# Side-chain changes in a minibinder against ribonuclease VapC

The target is ribonuclease VapC from Microbacterium: MIYVDSCLVIYAVERDDHVGERARSALAEAEEPIATSPLAVLESLVGPMRDADAEAQLRMWTAFDAFELLPVEPDAYLDAALLRARYRGLRTADALHLGIARQAGCTAFWTNDARLHAASGGLAVDVIGRS

The starting minibinder is: NKKERKKAIFKIVDLYAYVSKNAKSLSAEELLEVLEQLKKIFKKYRNDEQIRRFVGVAAKQALRVAYENGDKDYNKVKKEYEEIMSLIEKYAAQ

Predicted structure:
């Protein structure tokens, strides 16, 4: 099962350029089930909700319907805290995504942020930067 | 088939993005091709409420672009859009 961070989902839905196209292609072509979490739903809906844009919210929810939505368990927060303690530049949201992916036993972590490679224990894959 | 359903969802997302990116340059003929692809997805997933709704959203975007472009063939795009929405409404009532 592949964990997908919020940036990739946002790019797939909202970007109409080559970045968006690569995100959509990667998600559509994935051989394993794609997964994310309520944290990605939160991060993806902030903009559309701030704009009171019901159509944009529906587009996000439709994309999320293609995903397994993983629960956010207390142990994922503990894992996130440990990751942040170890990796000084790691943001809380990224650490929590990684913690959720770990708790679920995801075999890959798809992102556009190569900086997450170390914190992910080598699971992080930059699917946007590939040609 | 969950894998095929995922591909269909991201195809609709891709068509929406394509129409939005090229809004100022797409002809009525190109928009009709988008609507035909959406109709094919609808026919395959006509019992899927979420896919029906998203097909409708993408079809509306294509019509919106045809209107904004002031295309002389706008009424052709509108007719195809109305056919798709009529089909969506038919299966939503079942």
């Amino acid at each position: 099962m592949i964990y997908v961070d919020s940036c990739l989902v946002i790019y797939a839905v909202e970007r109409d350029d080559h970045v968006g196209e690569r995100a959509r292609s990667a998600l559509a072509e994935a051989e394993e089930p794609i997964a994310t979490s309520p944290l990605a739903v939160l991060e993806s809906l902030v903009g559309p909700m701030r704009d009171a844009d019901a159509e944009a919210q529906l587009r996000m929810w439709t994309a999320f319907d293609a995903f397994e939505l993983l629960p956010v368990e207390p142990d994922a927060y503990l894992d996130a805290a440990l990751l942040r303690a170890r990796y000084r530049g790691l943001r809380t949201a990224d650490a929590l995504h990684l913690g959720i992916a770990r708790q679920a036993g995801c075999t890959a972590f798809w992102t556009n942020d190569a900086r997450l490679h170390a914190a992910s224990g080598g699971l992080a894959v930059d699917v946007i930067g590939r040609s | 088939n969950k894998k095929e359903r995922k591909k269909a969802i991201f195809k609709i997302v891709d068509l929406y993005a394509y129409v939005s990116k090229n809004a100022k340059s797409l002809s009525a003929e190109e928009l009709l091709e988008v609507l035909e692809q959406l109709k094919k997805i609808f026919k395959k997933y006509r019992n899927d409420e979420q896919i029906r709704r998203f097909v409708g959203v993408a079809a509306k975007q294509a019509l919106r672009v045809a209107y904004e472009n002031g295309d002389k063939d706008y009424n052709k795009v509108k007719k195809e859009y109305e056919e798709i929405m009529s089909l969506i409404e038919k299966y939503a009532a079942q």

The site is largely helical. Target L27, A28, I34, A66 and F67 form a nonpolar patch that meets K6 and F10 on binder helix 1, while binder helix 3 lies along target E55, L58, R59 and T62. Around them, binder K3, R5, D14 and R64 form salt bridges with target E31, D65, R24 and E55, respectively.

Every structure here, and every gain, loss or neutral effect, is computed rather than measured. Each mutant is made from, and compared with, the parent, meaning the best design so far.

## 1. K6I and Q50W

The K6I/Q50W mutant is predicted to bind far less strongly than the parent. Binder K6 donates hydrogen bonds to the backbone of target L27 and A30, and binder Q50 hydrogen-bonds to target T62. Isoleucine has no side-chain donor and tryptophan is much bulkier than glutamine, so either could be responsible. The mutant has no reliable pose to inspect.

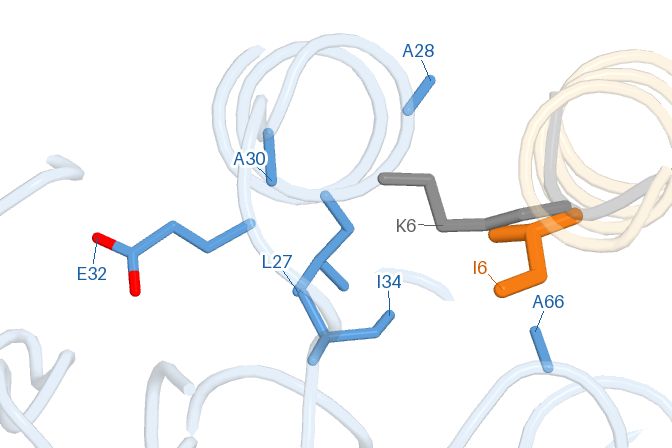
K6I overlaid on the parent's pose near target L27, A30 and I34, with the old side chain gray, the new one orange and target residues blue. Here and below, any dashes link polar atoms that lie close in one sampled model; a bond that most other predictions lack is treated as absent in the text.

## 2. A17F and R53M

With A17F and R53M in place, modelled engagement of the target is far worse. In the parent, binder A17 rests against target D16, and binder R53 against target L58. A phenyl ring may be awkward beside that acidic loop residue, but the mutant cannot be placed with confidence, and neither change is tested alone.

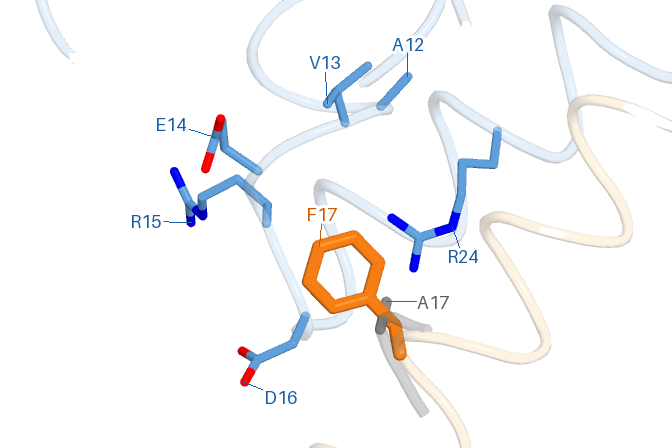
A17F beside target V13, R15, D16 and R24.

## 3. V13E and K21Y

For the V13E/K21Y mutant, the interface is computed to bind far worse. Binder V13 normally touches target R24, and binder K21 touches target D16. Adding an acid while removing a base may suit this acid-rich surface poorly, although no dependable complex emerges to support the idea.

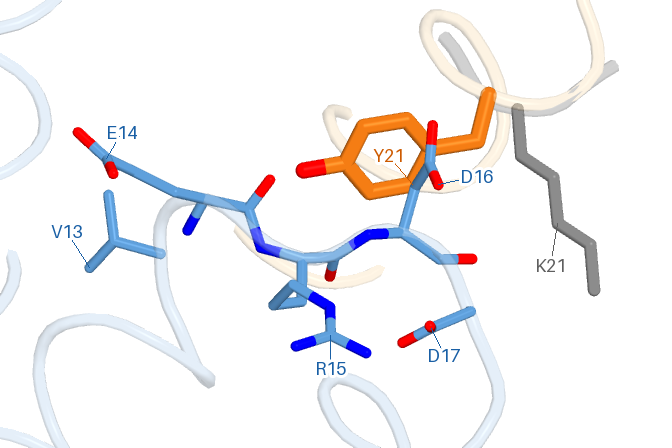
K21Y overlaid on the parent's pose near target R15, D16 and D17.

## 4. R53F and V57Y

It seems from the prediction that R53F/V57Y binds much less strongly than the parent. Binder R53 and V57 both lean on target L58, with the valine also meeting target E55 and R59. The aromatic replacements may be too large to lie against this helix, but their placement is uncertain.

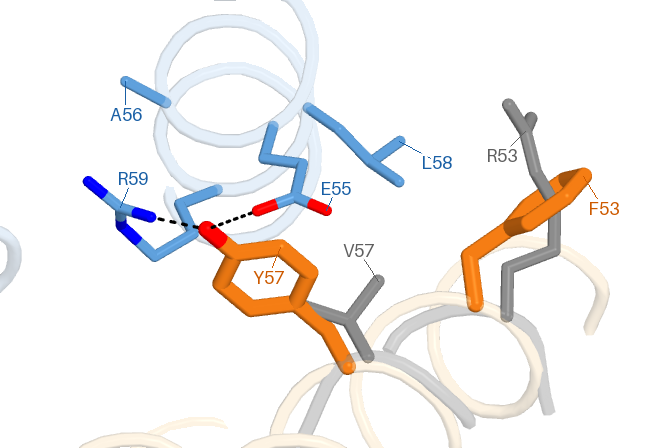
V57Y and R53F facing target E55, L58 and R59.

## 5. V13W

With V13W alone, the target is expected to be engaged far worse. The valine's contact with target R24 gives way to no well-defined binding mode. Since this is a single change, the loss belongs to binder position 13, where an indole probably needs more room than this parent offers.

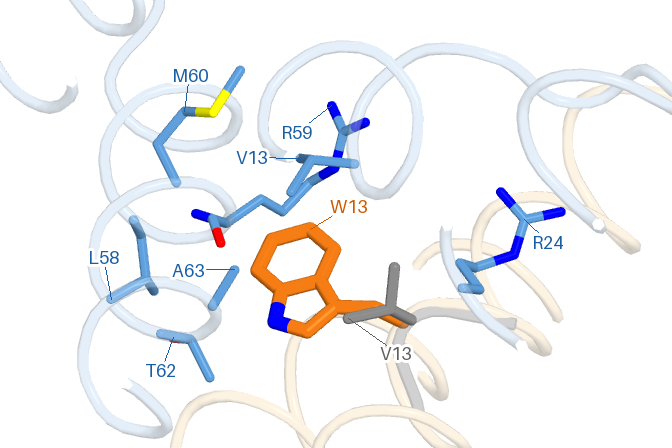
V13W overlaid on the parent's pose among target R24, R59, T62 and A63.

## 6. R53K and Q61N

For R53K/Q61N, predicted binding is better, and this mutant becomes the parent. Binder R53 lay against target L58, whereas K53 has no persistent partner, and binder position 61 has none before or after. Binder V57 also loses touch with target R59. These contacts do not explain the gain.

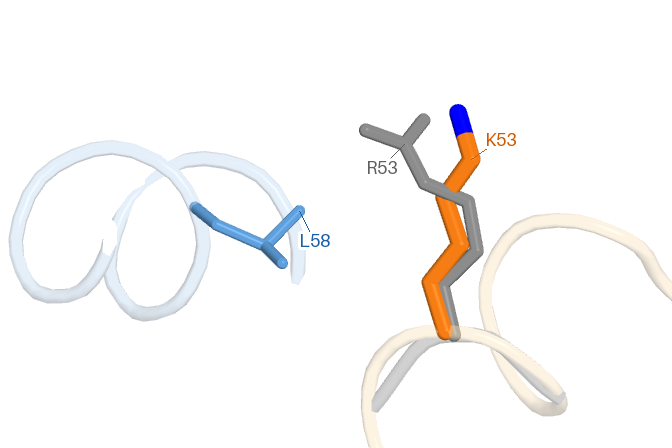
R53K beside target L58.

## 7. Q50E and K53T

The Q50E/K53T mutant is predicted to bind far less strongly than its new parent. There, binder Q50 sits against target D65, so a glutamate could bring like charges together. Binder K53 has no lasting contact to lose, but β-branched threonine may weaken its helix. Without a trustworthy pose, both remain inferences.

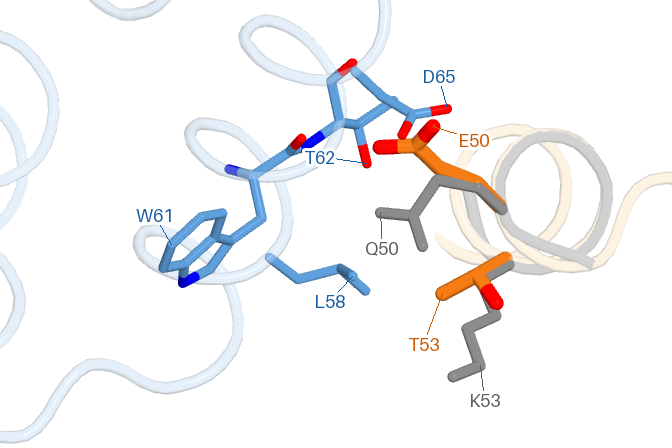
Q50E and K53T overlaid on the parent's pose near target L58, W61, T62 and D65.

## 8. K6R

With K6R in place, modelled engagement improves, and the change is carried forward. Arginine keeps lysine's hydrogen bonds to the backbone of target L27 and A30 and also reaches that of target E32, while staying against target I34 and A66. Its broad guanidinium group probably suits the carbonyls exposed where the target helix ends.

Elsewhere, binder K53 meets target L58 and binder V57 regains target R59. The gain comes even though binder D48 approaches the like-charged target D65 and binder F10 slips away from target A66 and F67.

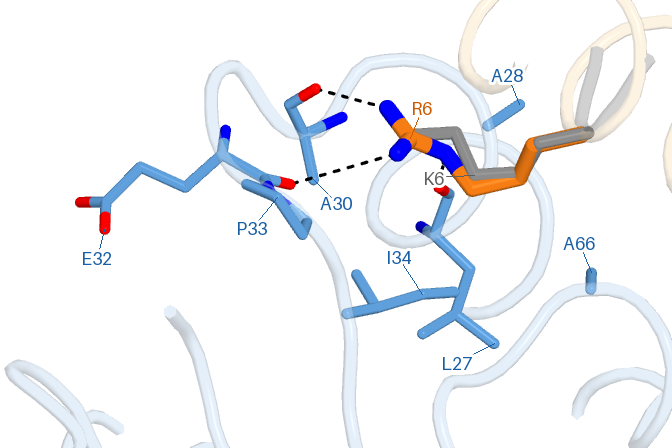
K6R beside target L27, A30, E32 and I34.

## 9. V13L and F54G

For V13L/F54G, the interface is computed to bind far better, and both changes enter the parent. At binder position 13, valine touched target R24, while leucine reaches target R59 and A63. Binder F54 had covered target R59 and T62, but glycine only grazes target L58 and T62.

Removing the ring may make room for leucine and let helix 1 settle closer. Consistent with that, binder K7, I9 and F10 pick up target A28, D65 and I34, respectively. Neither change can be credited separately.

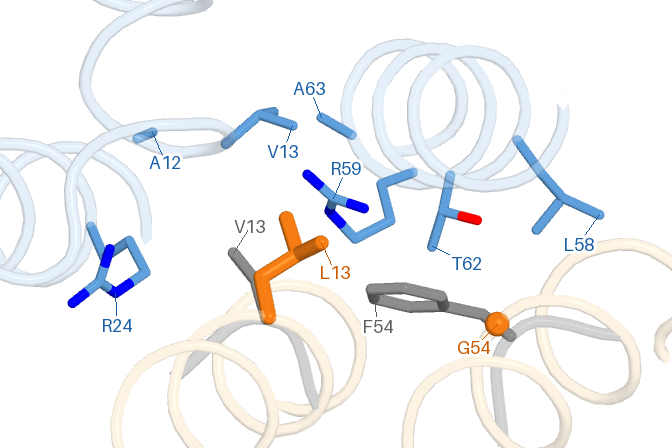
V13L and F54G among target R24, L58, R59, T62 and A63.

## 10. K2H

The K2H mutant seems, by prediction, to bind about as strongly as the parent, which is retained. Binder K2 loses its salt bridge to target E68, histidine finds no regular partner, and binder K3 gains a contact with target E29. This ion pair near the binder's terminus appears dispensable.

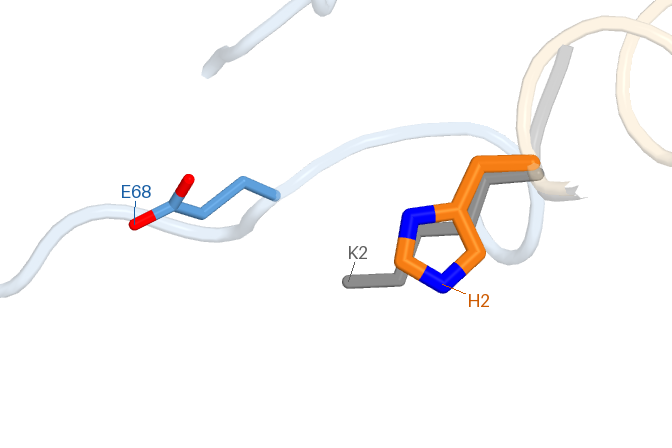
K2H near target E68.

## 11. R6W and F10V

With R6W and F10V in place, predicted engagement is far worse, and no convincing pose is found. In this parent, binder F10 lies against target R24, L27, A28, I34, A66 and F67. Valine would cover less of that patch, and tryptophan could hardly reproduce the hydrogen bonds from binder R6 to the target backbone. Either loss might suffice.

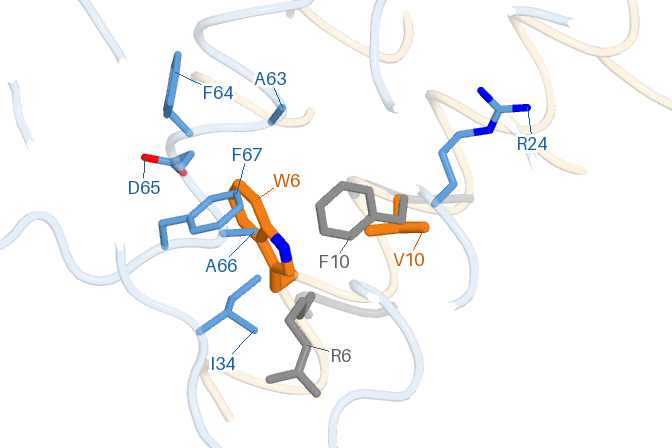
R6W and F10V overlaid on the parent's pose near target R24, I34, A66 and F67.

## 12. R6K and I9F

For R6K/I9F, computed binding is far worse. Returning to lysine gives up the hydrogen bond to the backbone of target E32. Binder F9 keeps isoleucine's contacts with target D65 and A66 but loses target T62. Binder K2, K7 and L13 also part from target E68, A28 and R59, respectively, suggesting that helix 1 shifts. The earlier K6R result implicates the reversal, leaving phenylalanine's share unknown.

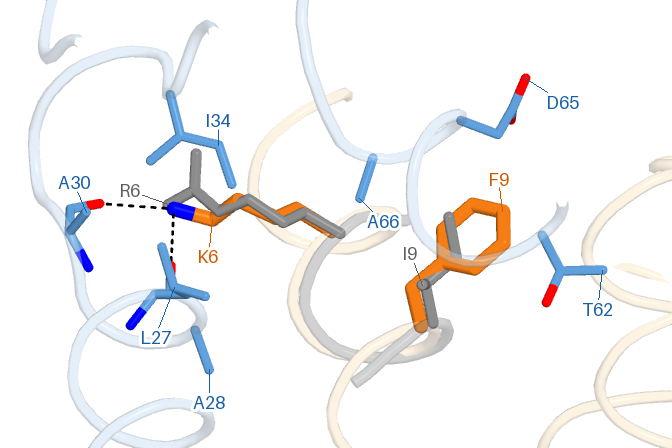
R6K and I9F facing target L27, A30, T62, D65 and A66.

## 13. Y16E

The Y16E mutant is expected to bind about as strongly as the parent and is not kept. Glutamate lies against target R59, as tyrosine did, and adds a salt bridge to it, while binder L13 loses contact with that arginine. The lost packing, or the cost of desolvating the charges, may cancel the benefit.

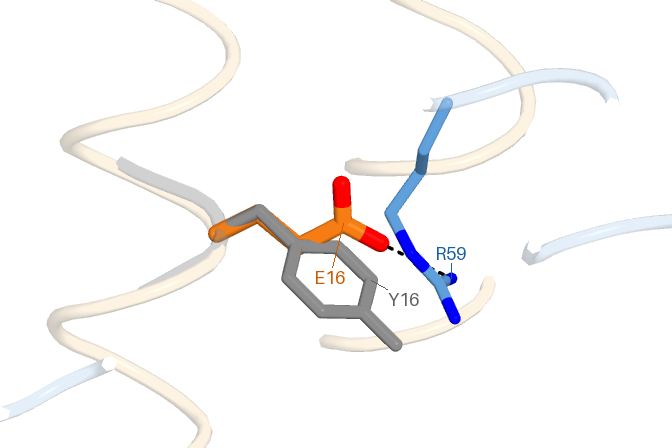
Y16E beside target R59.

## 14. A17Y and K53I

With A17Y and K53I in place, modelled engagement is worse. Where binder A17 touched only target D16, tyrosine spreads over target V13 through D16, R24 and R59, hydrogen-bonding to target R59 and the backbone of target V13. Binder I53 keeps lysine's contact with target L58, and binder D14 gains packing against target R24. The richer contacts do not account for the decline, which could come from either change.

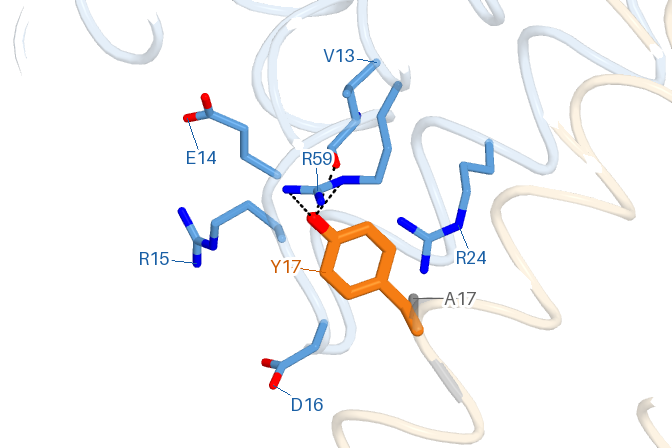
A17Y among target V13, D16, R24 and R59.

## 15. K2N and V57D

For K2N/V57D, the interface is predicted to bind much as before, so the parent stays. Binder D57 keeps valine's packing against target L58 and R59 and forms a salt bridge with the latter, but it also sits near target E55, so attraction and repulsion may balance. As with histidine, asparagine at binder position 2 loses the bridge to target E68, while binder K3 meets target E29.

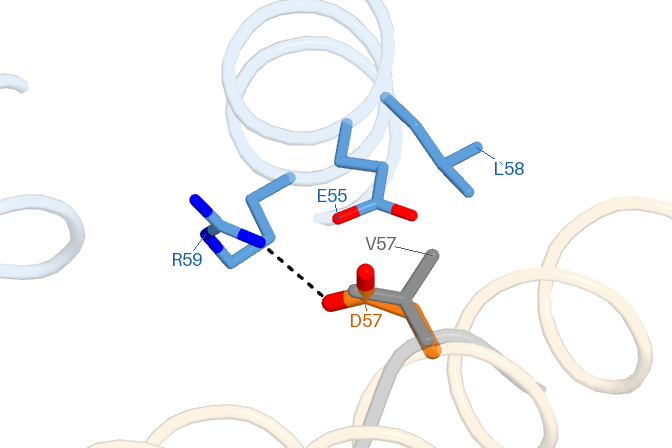
V57D beside target E55, L58 and R59.

## 16. R6V and I9W

The R6V/I9W mutant is computed to bind far less strongly than the parent, and its position on the target is unresolved. Valine cannot replace the hydrogen bonds of binder R6, and tryptophan may crowd target T62, D65 and A66, against which binder I9 fits. The two effects cannot be separated.

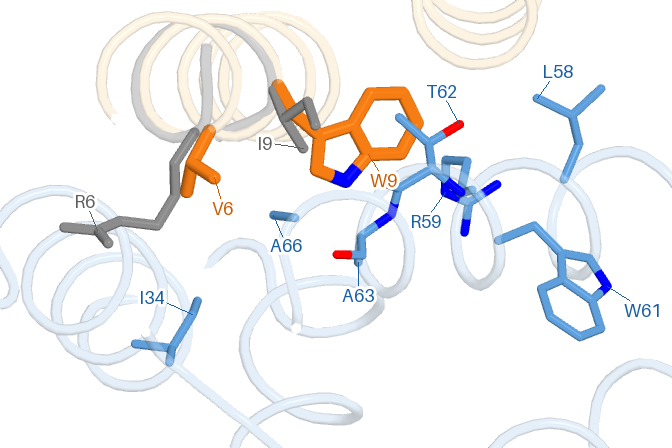
R6V and I9W overlaid on the parent's pose near target I34, T62 and A66.

## The best design and what the target wants

Mutant 9 ranks highest, carrying K6R, V13L, R53K, F54G and Q61N, and is predicted to bind far better than the start, with a confidently modelled interface. Its sequence is: NKKERRKAIFKILDLYAYVSKNAKSLSAEELLEVLEQLKKIFKKYRNDEQIRKGVGVAAKNALRVAYENGDKDYNKVKKEYEEIMSLIEKYAAQ

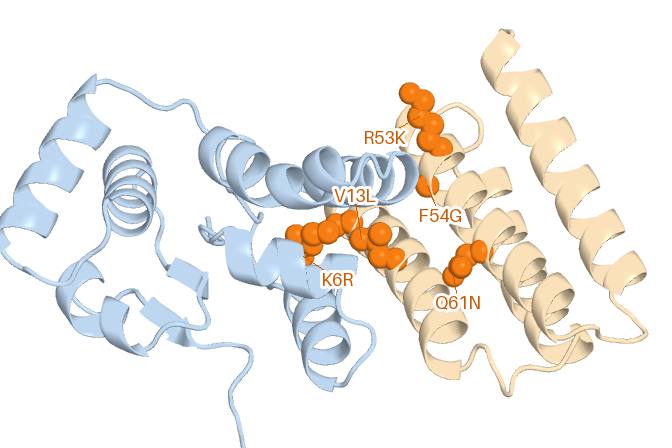
The whole final complex, with the target pale blue, the binder pale orange and side chains that differ from the start as orange spheres.

The predictions favor an interface carried mainly by binder helix 1. The clearest preference is for arginine at position 6, donating hydrogen bonds to the backbone of target L27, A30 and E32. Beside it, binder I9 and F10 provide aliphatic and aromatic packing, although neither is varied alone. A medium-sized hydrophobe, leucine, at binder position 13 is strongly favored in combination with glycine at 54.

Around this core, the model pairs binder K3, R5 and D14 with target E31, D65 and R24, respectively, and binder K60 and R64 with target E55. Those pairs are untested, and salt bridges lost at binder position 2 or added at 16 and 57 accompany little predicted change.

The predictions argue against tryptophan at binder position 13, at least while F54 is present. Less certainly, because the changes come in pairs, they disfavor hydrophobic replacements at binder position 6, a smaller residue at 10, glutamate at 13 or 50, and aromatic rings at 9, 17, 21, 50, 53 or 57. Overall, they favor a close fit to the nonpolar patch and donors for the exposed target backbone over added bulk.